# A nanobody against a Flavobacteriales STAS/SEC14 domain-containing protein

The target is a STAS/SEC14 domain-containing protein from Flavobacteriales, possibly one domain of it: MPKSETSILKISKHQETTDLGLLYFFDNYVIAEFNEGVKVNFISFEPCHRLIKKAFGEQDFGFISNRVNSYSIDITEAYLFNKAFPNAKTYATVTYNLSSKKVTEIENHFFKFNKQDFNSLAEAITWVRQTLEK

The starting nanobody, numbered sequentially like the target: QVQLQESGGGVVGPGGSLRLACAFSGRTSSIKAIAWFRQTPGEERDFVAAIVWRNGVTSYGDFVEGRFTITRDNAKNTVNLQMNFLKPEDTADYYCAALAIGPNGGRVLYWGQGTQVTVSS

Co-folded model of the target and the binder:
């Protein structure tokens, strides 16, 4: 992640620590930075799900996966995630190398969110904010 | 950690069929999905199809338009791509890739060497 973008996370409304990593909450979107080597599945994501529900309730929100670290996602459970977040209007992924981009491309074919991949956190935030304003 | 070998490429006329195979070995318990990509010279690799290893759920690139079928054979540690109604624009090097959990617990992508498919007009 470019150094110029690290200040974006400092202006978050608040941040929460979970076993998966950090969640940075903004008015209507959340940025997730998960730890190196964690395993993301429906069970391990439950604390994040609860925090997101507390922050946004039934209001439309955006999710940004800022993939500065390498971790695993259980794609066999994609259908559970697809049903659990009806008010997630955007799913942005930010990747910083070609290998991560191709991994994300494979995974995203199994998730049904309104999704887009970026190589800049700032561009992802712009897209999320614009999409949510519609 | 995971080795992949493609086979089944070759030359075929328009409207023809080919069946590609991807055999994988090594740390195969770490594999979560197998995907096919294709590449023409000077371009990035394009997604063709993927199959989730454990439950067999599949996904296809838009250009496939129902012409290709990805299947798995758990007993043989292979994934096949049945390619029907081939068009000249399907001419490419076809690569299989394994999405796996690496030694550090993170995601890693292993690639095969590729197999050429040529659809001659």

Every structure and binding outcome here is a computed prediction, and none has been measured.

Trial 1. Mutating the binder's alanine 35 to aspartate in CDR1 and leucine 109 to valine in CDR3 is expected to reduce affinity. Both original residues lie against the target's helical Ile106, and the leucine also reaches Lys102 and Val103. The variant has no reliable pose. A charge beside isoleucine or a shorter hydrophobic side chain could each be responsible.

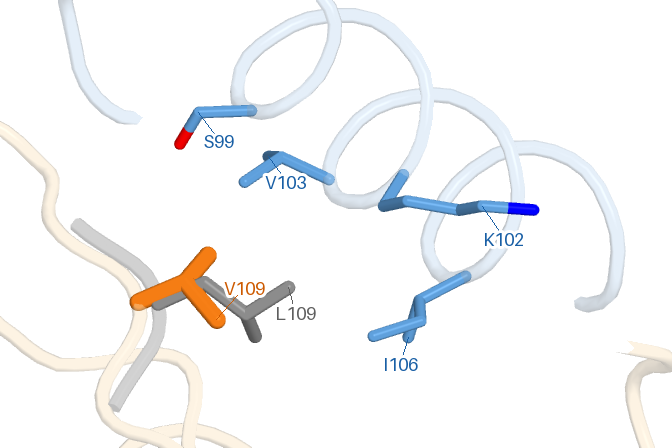
Leucine 109 to valine, overlaid on the earlier pose near target Lys102, Val103 and Ile106, with the old side chain gray, the new one orange and target residues blue. The close-ups each come from a single predicted structure, whose polar contacts are dashed; a bond that most other predictions lack is treated as absent in the text.

Trial 2. Serine 59 to aspartate in CDR2, with arginine 107 to lysine in CDR3, leaves the prediction about level. Aspartate, like serine, contacts the target's His109 and Phe110. Lysine keeps the salt bridge to target Glu107 and trades a hydrogen bond with Tyr71 for bonds with Ser70 and Ile73. Similar chemistry seems to do a similar job, and the starting design remains the running best.

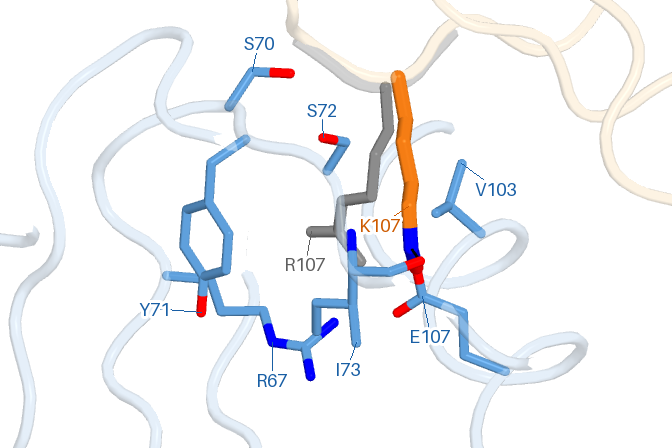
Arginine 107 to lysine, with target Arg67, Ser70 to Ile73, Val103 and Glu107.

Trial 3. With asparagine 55 to tyrosine in CDR2 and asparagine 104 to tyrosine in CDR3, the design comes out behind in the prediction. Asn55 rests on the target's Thr76, while Asn104 has no lasting contact. The rings may be too bulky, but without a dependable pose the cause stays open.

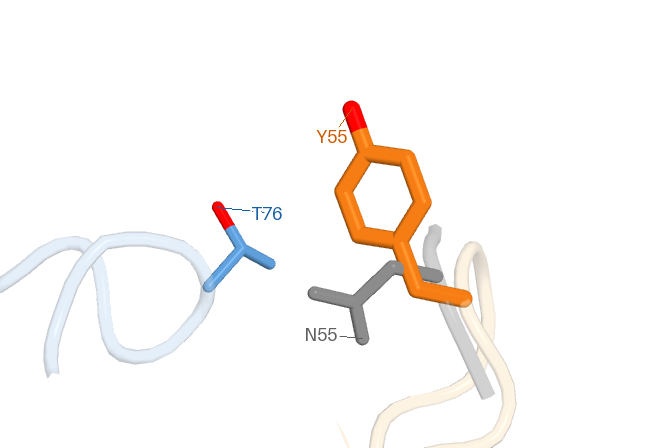
Asparagine 55 to tyrosine, beside target Thr76.

Trial 4. Valine 52 to leucine in CDR2, plus glycine 106 to tyrosine in CDR3, is expected to reduce affinity sharply. Val52 sits against target Ile75 and Phe110, and Gly106 just grazes Ser70. The model cannot place this variant with confidence, perhaps because both mutations add bulk.

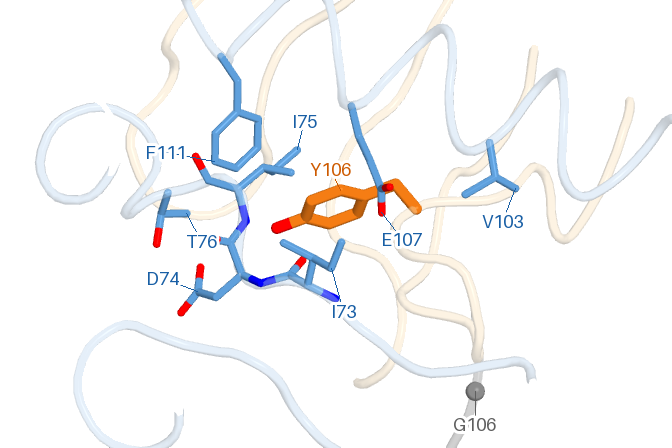
Glycine 106 to tyrosine, overlaid on the earlier pose near target Ile73 to Thr76, Val103, Glu107 and Phe111.

Trial 5. Glycine 106 to leucine, alone, comes out behind in the prediction. Again no reliable pose emerges. Since glycine hardly touches the target, its value may lie in taking up little room or letting CDR3 bend in ways other residues resist.

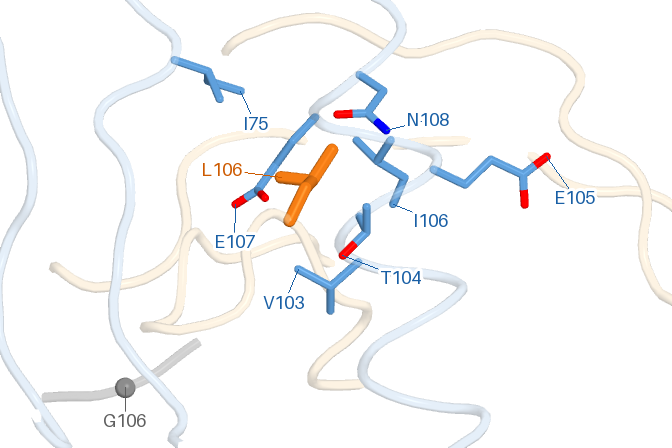
Glycine 106 to leucine, overlaid on the earlier pose near target Ile75 and Val103 to Asn108.

Trial 6. Affinity is expected to fall with arginine 54 to lysine in CDR2 and leucine 109 to glutamate. Arg54 forms a salt bridge with target Asp74 and a hydrogen bond with Thr76. Lysine keeps the charge but offers fewer bonding directions, while glutamate brings charge to a largely hydrophobic contact. The pose is uncertain, and either could be at fault.

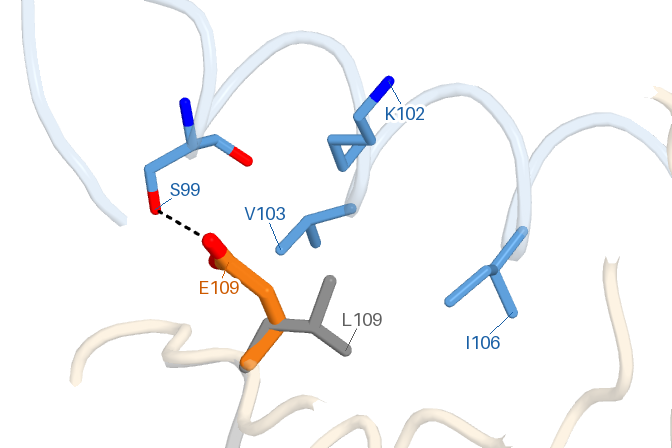
Leucine 109 to glutamate, with target Ser99, Lys102, Val103 and Ile106.

Trial 7. Lysine 32 to glutamine and alanine 33 to valine, both in CDR1, come out ahead in the prediction. The old residues only brush the target's Ile75. Now glutamine hydrogen-bonds to the backbone of Ile73, and valine fits against Ile75 and Ile106. Together these gains appear to outweigh lost contacts, including the salt bridge from binder Glu44 to target Lys101. Both mutations enter the running best.

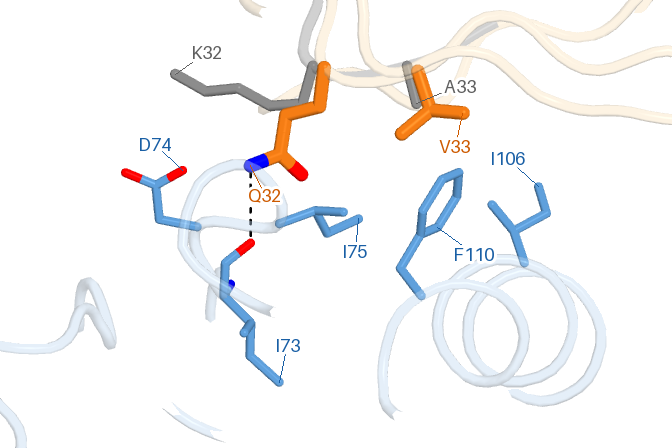
Lysine 32 to glutamine and alanine 33 to valine, with target Ile73, Asp74, Ile75, Ile106 and Phe110.

Trial 8. Arginine 54 to tyrosine, with leucine 109 to glutamate, falls far behind the running best in the prediction. Tyrosine gives up the bonds to target Asp74 and Thr76 and finds no steady replacement. Where leucine lay against Lys102, glutamate merely skims it and Val103, forming no salt bridge. Binder Arg45 also loses its backbone hydrogen bond to Lys102.

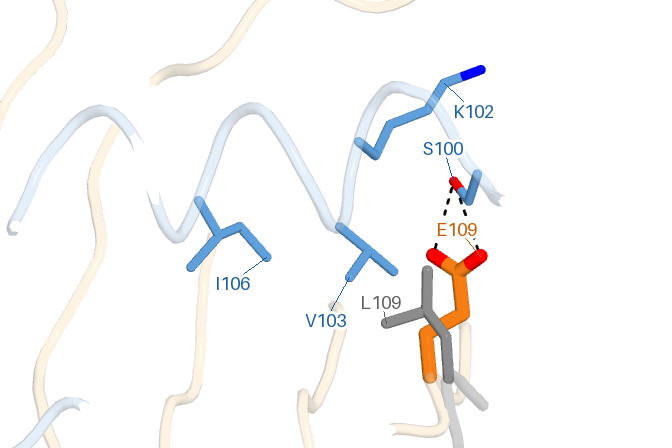
Leucine 109 to glutamate, with target Ser100, Lys102, Val103 and Ile106.

Trial 9. Valine 57 to proline in CDR2 makes no real difference to predicted affinity. Both small hydrophobic residues lean on the target's Phe110, although binder Ser59 loses its hydrogen bond to the backbone of His109. The running best keeps valine.

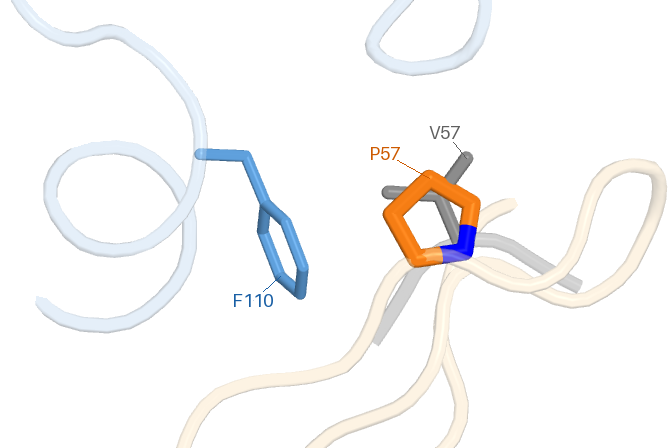
Valine 57 to proline, beside target Phe110.

Trial 10. A large drop in affinity is expected from isoleucine 51 to methionine in CDR2 with leucine 109 to glutamine. Ile51 scarcely reaches target Phe110, and Leu109 rests on Lys102. With no trustworthy pose, we can only suspect that polar glutamine replaces leucine poorly, or that methionine unsettles CDR2.

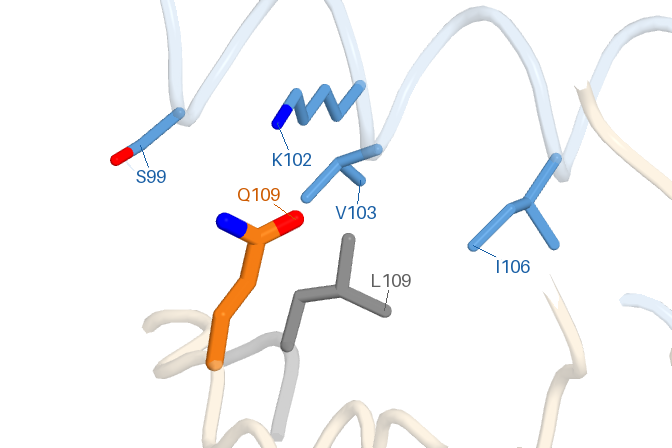
Leucine 109 to glutamine, with target Ser99, Lys102, Val103 and Ile106.

Trial 11. Serine 59 to asparagine and, in CDR3, leucine 99 to phenylalanine come out far behind in the prediction. Ser59 contacts target His109 and Phe110, and Leu99 contacts Val103. The variant cannot be placed reliably. Similarly sized aspartate was tolerated at 59 in trial 2, which hints at crowding by phenylalanine without proving it.

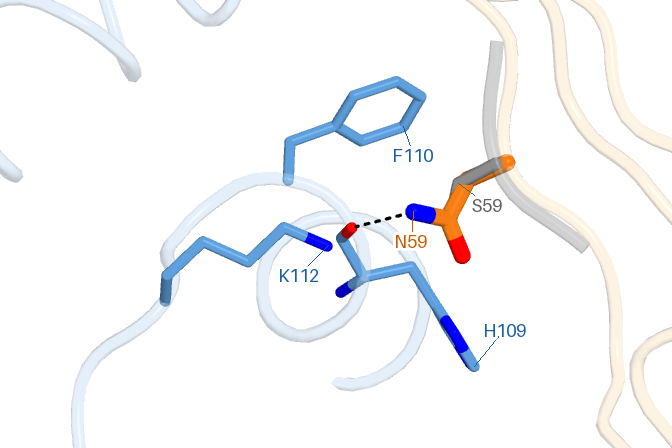
Serine 59 to asparagine, with target His109, Phe110 and Lys112.

Trial 12. Arginine 54 to tyrosine, now with glycine 105 to leucine in CDR3, is expected to reduce affinity greatly. The arginine that pairs with target Asp74 is gone, and leucine may not fit where glycine skims Gly37, Val38, Tyr71 and Ser72. No convincing pose is available to separate these effects.

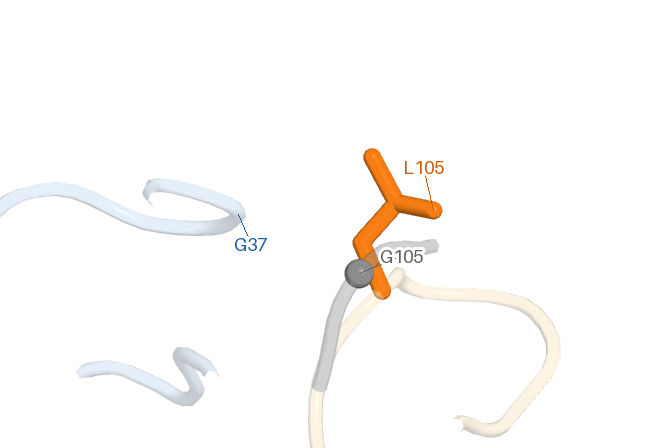
Glycine 105 to leucine, beside target Gly37.

Trial 13. Valine 57 to proline, combined with valine 108 to isoleucine in CDR3, is expected to enhance affinity. Proline keeps the contact with target Phe110 and was neutral alone, which points to isoleucine or the combination. Yet neither residue at 108 steadily touches the target, and binder Arg107 loses its hold on Tyr71, so the contacts do not explain the gain. Both mutations are carried forward.

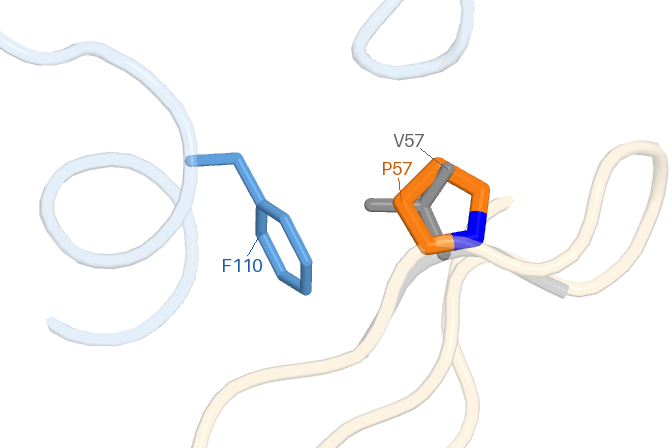
Valine 57 to proline, with target Phe110.

Trial 14. Glycine 106 to arginine puts the design behind the running best in the prediction. Glycine lightly touches target Ser70 and Tyr71, whereas arginine makes no lasting contact. Charged and hydrophobic replacements have now both lost ground, suggesting a need for glycine's small size or flexibility.

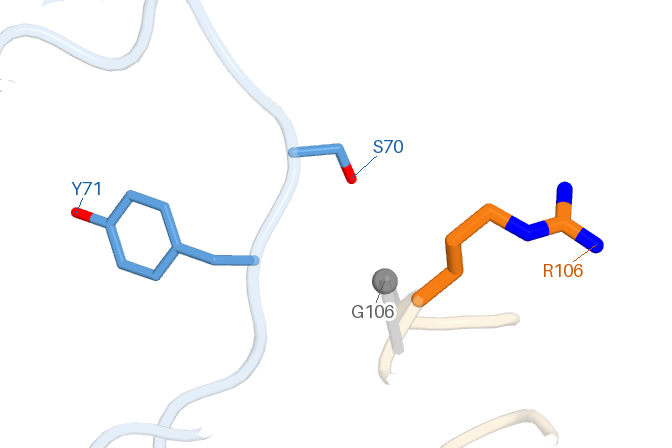
Glycine 106 to arginine, with target Ser70 and Tyr71.

Trial 15. Asparagine 55 to leucine, with leucine 109 to valine, comes out far behind in the prediction. Leucine at 55 still touches target Thr76 but cannot make the hydrogen bond that asparagine now forms with its backbone. Valine still reaches Lys102 and Val103. Elsewhere, binder Phe37 leaves Lys102 and Gly105 loses its backbone bond with Ser72. The lost hydrogen bonds may matter, though neither mutation is tested alone.

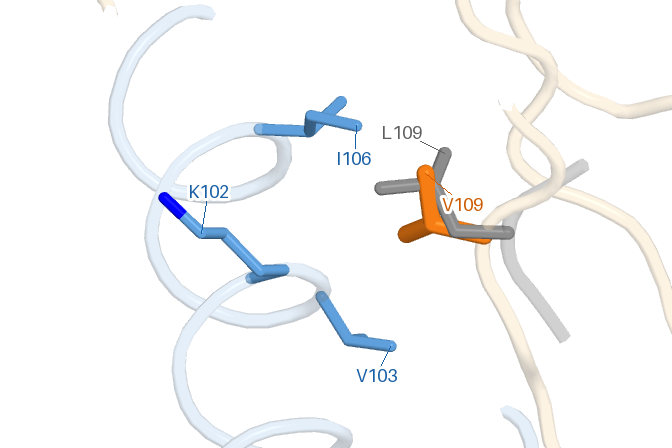
Leucine 109 to valine, with target Lys102, Val103 and Ile106.

Trial 16. Arginine 107 to serine is expected to enhance affinity greatly. Arginine forms a salt bridge with target Glu107 but also sits near the like-charged Arg67. Serine gives up both, keeps contact with Val103, and hydrogen-bonds to the backbone of Tyr71 while its own backbone bonds to Ser70. Binder Gln32 also gains a bond to the backbone of Ile75. A short, neutral side chain probably settles against this loop better than a long, positive one. The mutation is kept.

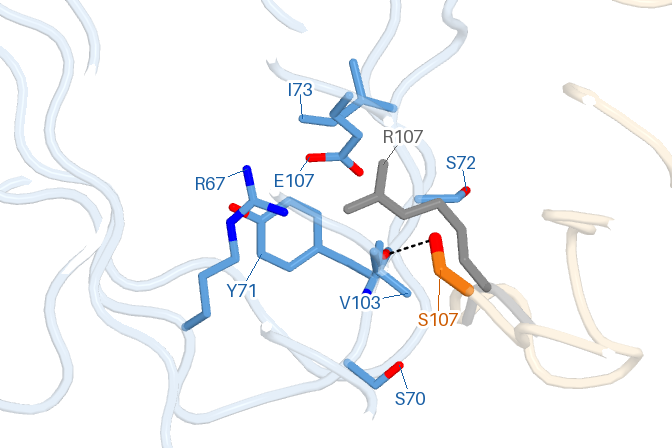
Arginine 107 to serine, with target Arg67, Ser70 to Ile73, Val103 and Glu107.

That design is the overall best, far ahead of the start in the prediction and with a confidently modelled interface. It carries Gln32, Val33, Pro57, Ser107 and Ile108: QVQLQESGGGVVGPGGSLRLACAFSGRTSSIQVIAWFRQTPGEERDFVAAIVWRNGPTSYGDFVEGRFTITRDNAKNTVNLQMNFLKPEDTADYYCAALAIGPNGGSILYWGQGTQVTVSS

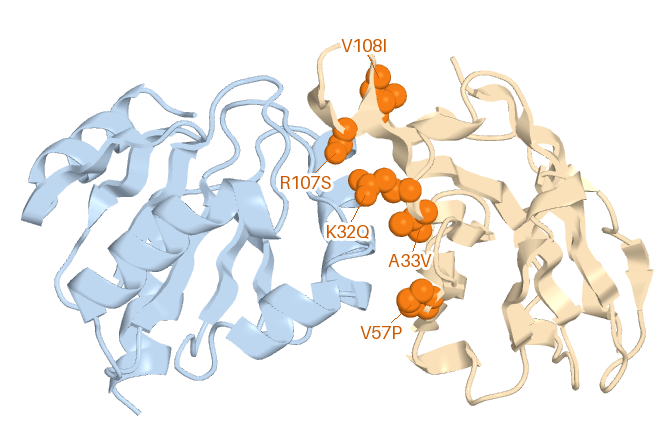
The final complex, with the target pale blue, the binder pale orange and side chains that differ from the start as orange spheres.

What does this target want? Along its helical surface, the predictions favor hydrophobic cover. The binder's Val33, Phe37, Leu99 and Leu109 gather around target Ile106, while Ala50, Val52 and Pro57 meet Phe110. Binder Phe47 and Ser59 contact His109, and the backbone of Arg45 bonds to Lys102.

Along the target's loop from Ser70 to Thr76, they favor hydrogen bonds, many to its backbone, from the binder's Gln32, Asn55, Gly105 and Ser107. Binder Arg54 supplies the positive charge for Asp74.

The predictions argue against a side chain at binder position 106 and against arginine at 107, despite its salt bridge. They also discourage replacing Arg54, Asn55 or Leu109, or enlarging Val52, Leu99 or Gly105, although that evidence comes only from paired mutations.